Substitutions in a minibinder against a DUF2867 domain-containing protein

The binder covers a helical, largely hydrophobic surface of a DUF2867 domain-containing protein from Reichenbachiella, rich in phenylalanine, leucine and isoleucine and bordered by lysines. All structures and binding changes described here come from computation, with no laboratory measurement behind them.

Target sequence: MNPSLDRIDYSDTFRITNHFDSLSTIAKAIFGSGPKWVILLFKLRNQIVSFFGLKTAKAPNLTQELKVGSSIGLFKVFSLSNHQIILGEDDSHLNFRVLITNQNTSSQNISVTTQVEINNFFGKIYFTFIRPIHPLIVKALLKNIDK

Starting binder, 94 residues: DEERLEEIRRALAALRLYGNAFFERLEALAEDEIVREYIRRFRRGGEEMVAEIEARIAAGAVDEELLRMIELFAEFFYNYQPNDEDIRALLEAV

Here is the predicted structure of the unmutated complex.
């Protein structure tokens, strides 16, 4: 499992303040819930890609121990350390990584970085559609984490 | 081939119709100007997506995968009915 992308076609970073939750808890909160409109966009992506299959995503088990190869919803853990978790998914259309990093600063201590690698025309089409609102998608997912 | 192309053109027409209705609904619900600007950006992304699909059709690169992709986007726009809760969620995120 490779936590790094060979090419980065898009990247952004958002920061929040959270001194109370572990990175594992933060990752589960981000990817285990979200507004309906965000969840529908993820489902659209998965319906279009042949056969990661939409696993019926159950509410994440917040007591589940995360390890490399584990999944949170539709995303897989690629790397796990004391200061960083990398989640993502690879398919024939696009690859992405979400890096959640504890910067150990007094404010804005949690960085959330999204990286995307587009593999084909379908990946380009899907990402062209969502790119203008990707910052809002990330902000919506981060809403449930204390600032 | 000609049947496939006609089928793709029909699906693209549905995508345009349902996409337009989806975005008009979002724009009608939003009062906050920042939210409205994000909706306009999203609509432009949809227009760019359609332009890329049209370019592929014009190049003759039509197949069952393209048809299926168009149908899934059209279905997304047709089935998802934006409401006030969606607008509140967008407003909270900005």
């Amino acid at each position: 499992m490779n936590p790094s992308l060979d090419r980065i076609d898009y990247s952004d970073t958002f920061r929040i303040t959270n001194h109370f939750d572990s990175l594992s808890t933060i990752a589960k909160a981000i990817f285990g819930s979200g507004p309906k409109w965000v969840i529908l966009l993820f489902k659209l992506r998965n319906q279009i890609v042949s056969f990661f299959g939409l696993k019926t995503a159950k509410a994440p088990n917040l007591t589940q121990e995360l390890k490399v190869g584990s999944s949170i919803g539709l995303f897989k853990v690629f790397s796990l350390s004391n200061h960083q978790i990398i989640l993502g998914e690879d398919d024939s259309h696009l690859n992405f990584r979400v890096l959640i990093t504890n910067q150990n600063t007094s404010s804005q201590n949690i960085s959330v970085t999204t990286q995307v690698e587009i593999n084909n025309f379908f990946g380009k089409i899907y990402f062209t559609f969502i790119r203008p609102i990707h910052p809002l998608i990330v902000k919506a997912l981060l809403k449930n984490i204390d600032k | 081939d000609e049947e496939r192309l006609e089928e793709i053109r029909r699906a693209l027409a549905a995508l345009r119709l349902y996409g337009n209705a989806f975005f008009e609904r979002l724009e009608a619900l939003a009062e906050d100007e920042i939210v409205r600007e994000y909706i306009r950006r999203f609509r432009r992304g949809g227009e760019e997506m359609v332009a890329e699909i049209e370019a592929r059709i014009a190049a003759g690169a039509v197949d069952e995968e393209l048809l299926r992709m168009i149908e899934l986007f059209a279905e997304f726009f047709y089935n998802y009915q934006p409401n006030d809760e969606d607008i509140r969620a967008l407003l909270e995120a900005v």

The binder's second helix lays Y38, F42 and M49 along target L136, I133, F129 and I125. Its third helix reaches target L44, I48 and F122, and its fourth meets target W37, A140 and K143. Each mutant is built from and compared with the template, the best design so far, which at first is the starting binder. Substitutions always refer to the binder.

Following E48D, R56N and L90Q, the binder is predicted to hold the target far less tightly. In the template, E48 grazes target T128, R56 lies against target F121, and L90 rests on target W37. The mutant cannot be placed reliably, so its contacts are unknown. A polar glutamine may be a poor partner for the tryptophan ring, but the three changes cannot be separated.

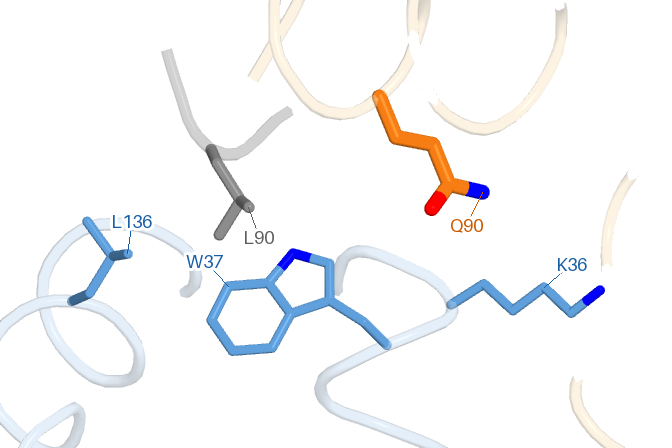
L90Q near target K36, W37 and L136, with the mutant laid onto the template's pose, the old side chain gray, the new one orange and target residues blue. Each close-up shows one of several predicted models, with close polar atoms joined by dashes; only those that persist from model to model count as bonds in the text.

In the G45I, M49Y and A89F mutant, the modelled association is much weaker than in the template. Binder G45 sits close to target T128, F129 and P132, M49 fits against target I125 and F129, and A89 brushes target P35 and W37. All three replacements add bulk, and no dependable pose emerges. Crowding is a plausible cause, particularly where glycine lets the second helix approach the target.

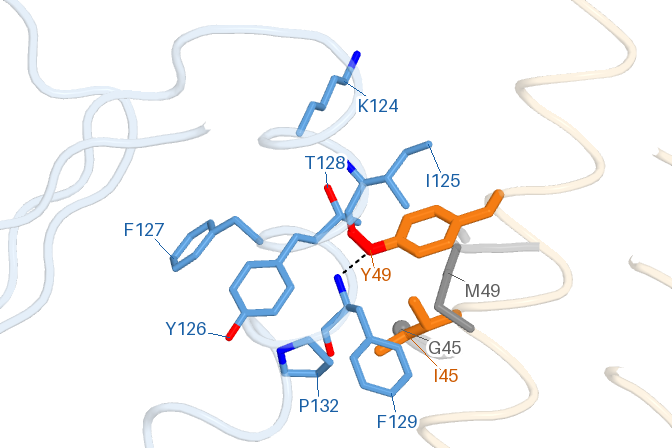
M49Y and G45I beside target I125, T128, F129 and P132.

L72A with L90I is expected to leave the binder less able to bind. In the third helix, L72 lies against target Q47 and I48, whereas alanine meets target F51 instead. In the fourth, I90 only skims target W37. Binder A89 gains contact with W37 and binder E65 with target F52, but these apparently do not make up for the two leucines.

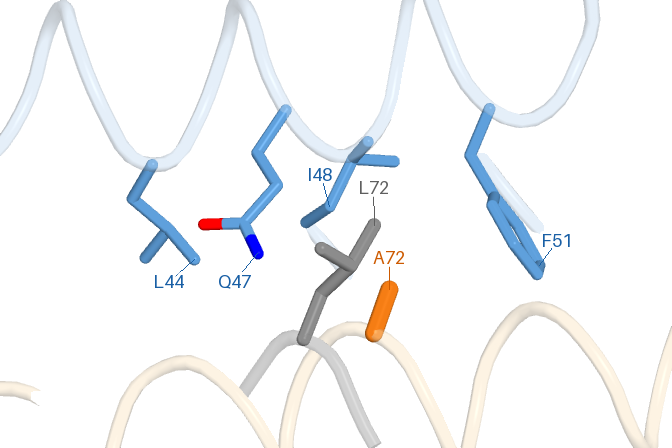
L72A with target L44, Q47, I48 and F51.

R68H appears in the prediction to improve binding. The third-helix arginine has no lasting contact with the target, while histidine settles against target F51. A compact aromatic ring probably suits this phenylalanine better than a long, flexible, charged chain does. With no other change involved, the gain belongs to H68, and this mutant becomes the template.

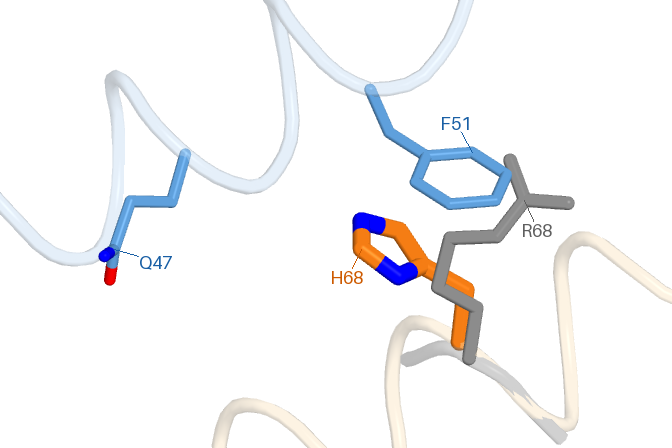
R68H beside target Q47 and F51.

The mutant carrying E64L and L90K is computed to be by far the weaker binder. Binder E64 only grazes target F51, but L90 rests on target W37 and L136, and neither replacement keeps a steady contact. The binder shifts: its Y38 reaches target L41 and its R41 hydrogen-bonds to the backbone of target P132, while H68 leaves target F51 and L72 leaves target Q47. A charge in the leucine's hydrophobic seat is the likelier culprit, though it is not tested alone.

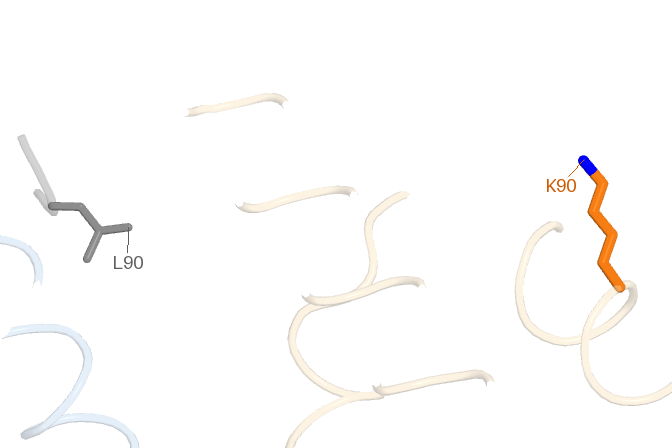
L90K, with the template laid onto the mutant's pose and no target residue close enough to draw.

With E65G, predicted affinity falls sharply relative to the template. This third-helix glutamate lies against target F52 and F122 and hydrogen-bonds to target H93. Glycine has no side chain to do either job and also tends to loosen a helix. The mutant has no trustworthy pose, which suggests that this template depends on the glutamate.

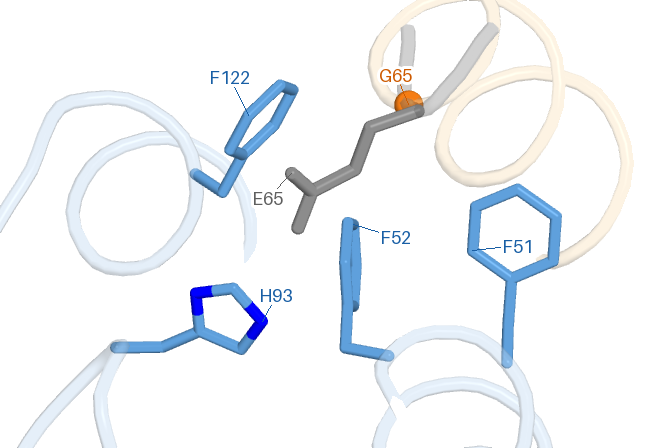
E65G among target F51, F52, H93 and F122.

After F42K and L90F, the binder is expected to bind much less tightly. Binder F42 normally sits on target F129 and I133, and L90 on target W37 and L136. Lysine brings a charge to a nonpolar patch, and phenylalanine may be too broad for the leucine's place. Either could explain the loss, and the predicted complex is too uncertain to tell.

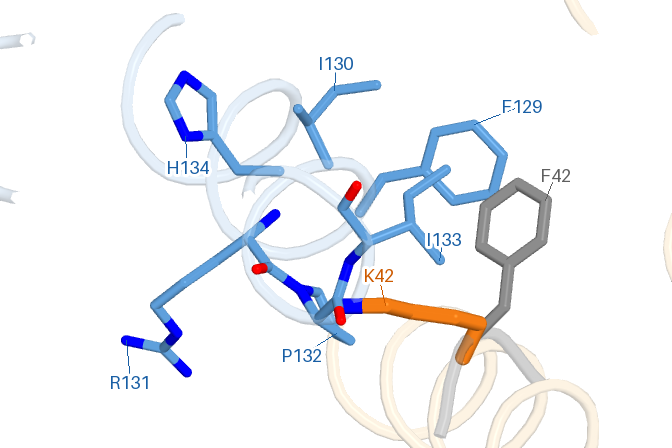
F42K near target F129, P132 and I133, with the mutant laid onto the template's pose.

In the E65K and L66M mutant, the predicted bond with the target is weaker. Lysine touches target F51 and F52 but lacks the glutamate's hydrogen bond to target H93. Methionine extends the leucine's contact with target F122 to F121 and I125. The pose shifts, however, bringing binder L15 and F23 onto the target while Y38 leaves target L136 and F42 trades target F129 and I133 for R131. The new contacts seem not to repay the displacement of the second helix.

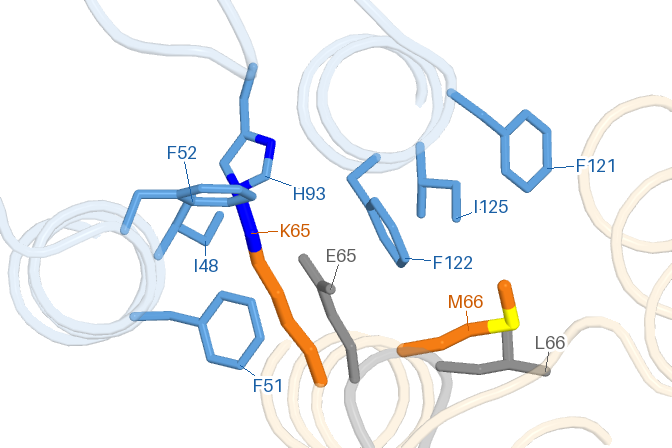
E65K and L66M near target F51, F52, H93, F121, F122 and I125, with the template laid onto the mutant's pose.

Y38Q is predicted to leave the binder far less able to bind. The second-helix tyrosine rests on target L136, and glutamine finds no steady partner. Other contacts rearrange too: binder F42 moves from target I133 to P132, and binder F76 loses target F129. Since this is a single substitution, Y38 clearly matters in the model, probably because its ring both covers the leucine and helps seat the helix.

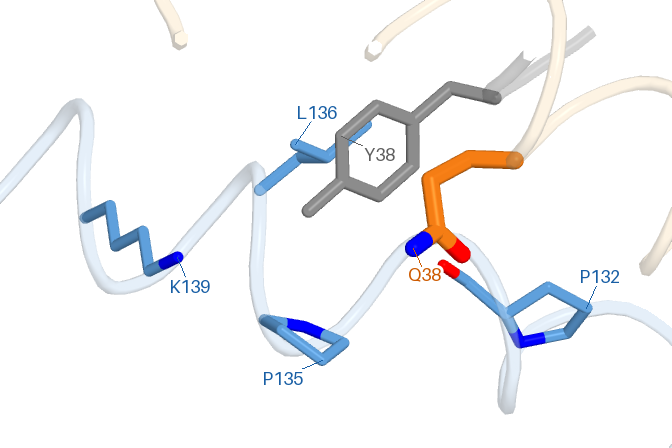
Y38Q with target P132, P135, L136 and K139.

E52L together with E65G appears to strengthen the modelled binding. Binder E52 forms a salt bridge with target K124 and touches I125. Leucine instead nestles against target F121, K124 and T128, while G65 only brushes target F51 and F122. Because E65G alone does so poorly on the same template, E52L accounts for the turnaround, perhaps by supplying a hydrophobic anchor that makes the glutamate at 65 dispensable. Whether glycine adds anything is unknown, as E52L is not tested alone. Both substitutions enter the template.

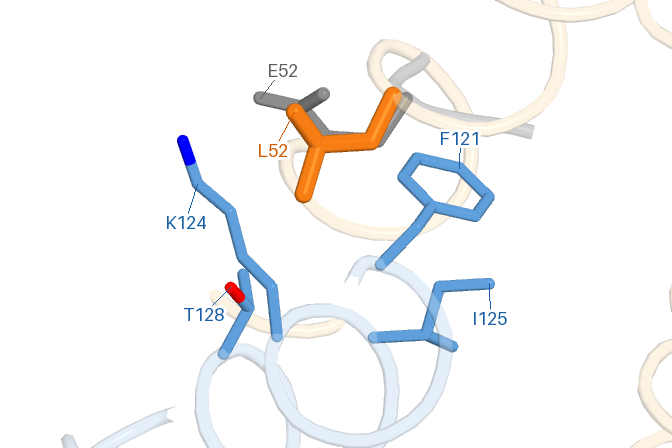
E52L among target F121, K124, I125 and T128.

The mutant built with R56E, D63S and Y80N is predicted to be the stronger binder. Each position keeps its partner: E56 lies against target F121, S63 grazes target F122 from a loop, and N80, in another loop, meets target L40. Binder Y38 also gains a hydrogen bond to target K139. That bond may help, as may an acid in place of arginine near a lysine-bordered surface, but no single substitution can be credited. All three are carried forward.

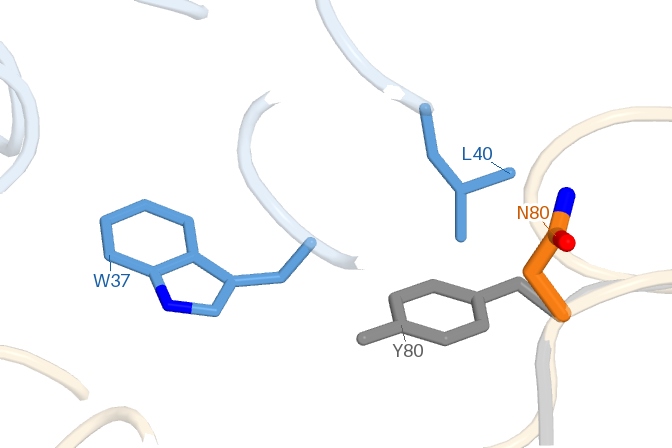
Y80N beside target W37 and L40.

With A14D, computed affinity roughly matches the template's. Neither alanine nor aspartate at this first-helix position makes a steady contact with the target, which probably explains why the added charge matters so little. The template keeps its alanine.

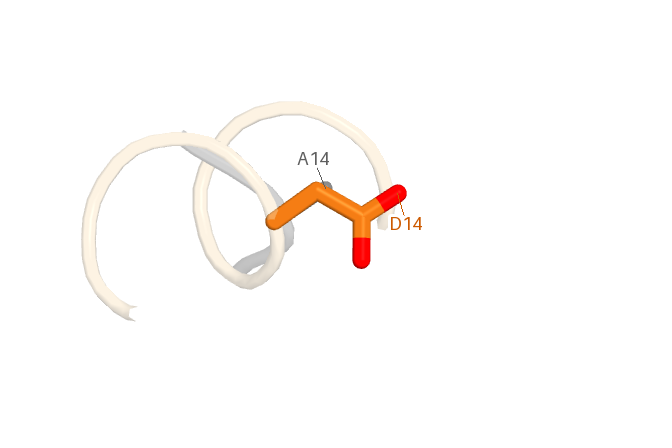
A14D, with no target residue near enough to draw.

Following Y38Q, E64P and L72A, the binder is predicted to bind far less tightly. The substitutions remove the tyrosine that engages target L136 and K139 and the leucine that meets target Q47 and I48. Binder E64 has no steady target contact, but proline could disturb the start of the third helix. No reliable pose is found. The result agrees with the earlier loss from Y38Q alone, although the others may contribute.

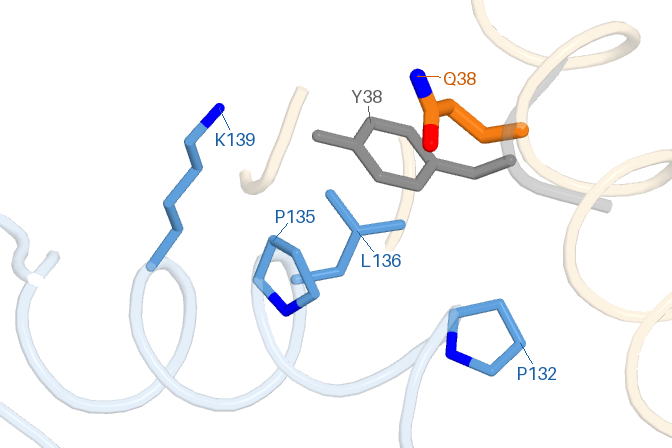
Y38Q near target P132, P135, L136 and K139.

In the L72F, D86E and A93F mutant, the computed association is much weaker, and the binder's placement is uncertain. In the template, L72 fits against target Q47 and I48, D86 forms a salt bridge with target K36, and A93 tucks against target L136 and A140. Glutamate preserves the charge, so the two added rings are the more natural suspects, especially where a small alanine lies close to the target helix.

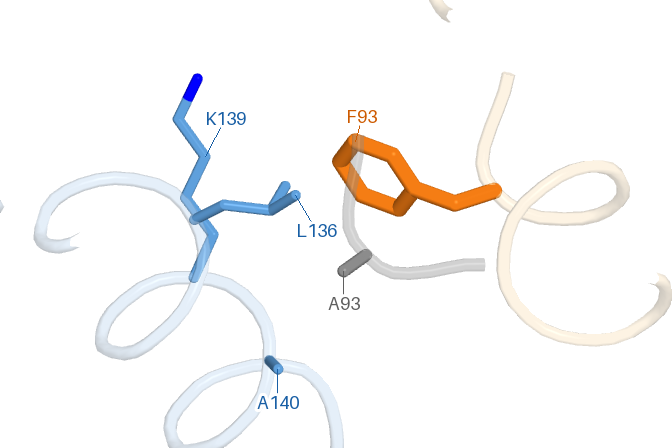
A93F against target L136, K139 and A140, with the mutant laid onto the template's pose.

E56F, D86G and E92Q are expected to leave the binder much less able to bind. Phenylalanine keeps the contact with target F121, but nearby binder L52 slips from target F121 and T128 to I125. In the fourth helix, G86 gives up the salt bridge to target K36 and merely skims W37, while Q92 replaces the salt bridge to target K143 with a backbone hydrogen bond. Both the lost charge pairs and the displaced leucine could contribute.

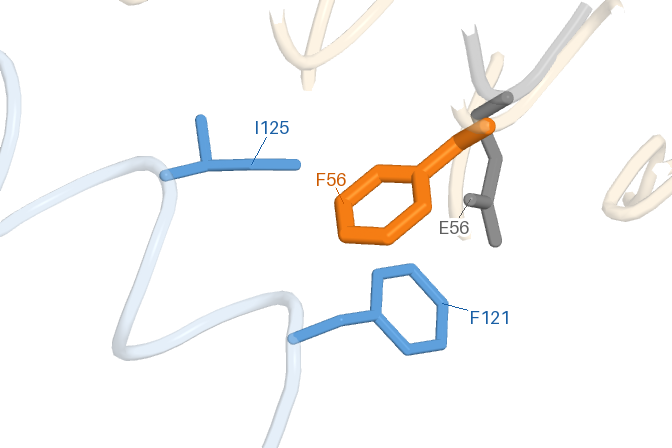
E56F beside target F121 and I125.

F42M with N83D appears to impair the predicted binding. Methionine retains target I133 but loses the phenylalanine's contact with target F129. In the loop, binder N83 only grazes target K36, whereas aspartate forms a salt bridge with it. Binder M69 gains target Y126, and binder F73 loses target I125. The added charge pair seems unable to offset poorer coverage of the hydrophobic center, and the template stands.

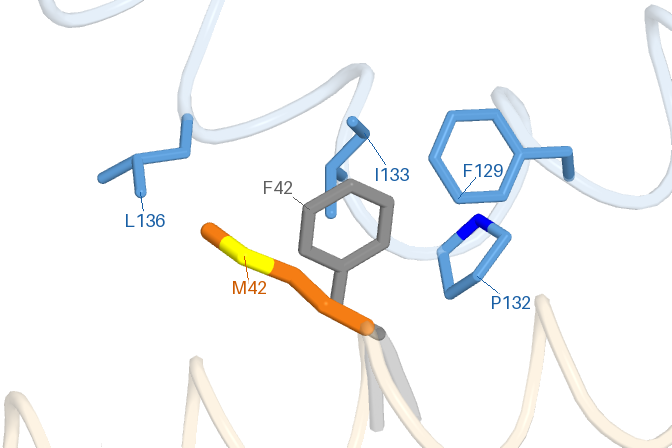
F42M with target F129, P132, I133 and L136.

The best design overall carries E52L, R56E, D63S, E65G, R68H and Y80N. It is predicted to bind far better than the starting binder, and its interface is modelled with confidence.

Final binder: DEERLEEIRRALAALRLYGNAFFERLEALAEDEIVREYIRRFRRGGEEMVALIEAEIAAGAVSEGLLHMIELFAEFFYNNQPNDEDIRALLEAV

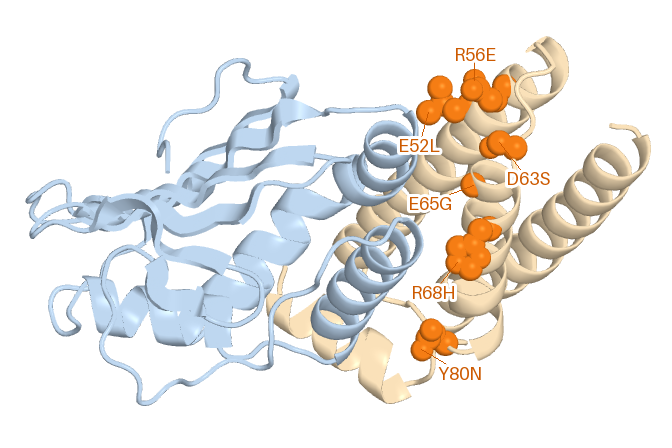
The whole final complex, with the target pale blue, the binder pale orange and side chains that differ from the start as orange spheres.

The predictions favor a binder that covers this target's hydrophobic center with well-fitted nonpolar side chains. Binder F42, M49, F73, F76 and F77 gather around target F129, with M69 and L72 covering target I48, although F73, F76, F77 and M69 are never varied. The most direct evidence supports tyrosine at binder position 38 against target L136, histidine at 68 against target F51, and, alongside G65, leucine at 52 against target F121, K124 and T128. Evidence from combined substitutions favors keeping phenylalanine at 42, leucines at 72 and 90, and the acids D86 and E92 opposite target K36 and K143.

The predictions argue against replacing Y38 with glutamine and, less directly, against polar or charged residues at binder positions 42 and 90 or added bulk at G45, M49, A89 and A93. Binder E65 is best kept unless L52 is present. A new salt bridge or extra contact is unlikely to pay if the central hydrophobic contacts loosen as it forms.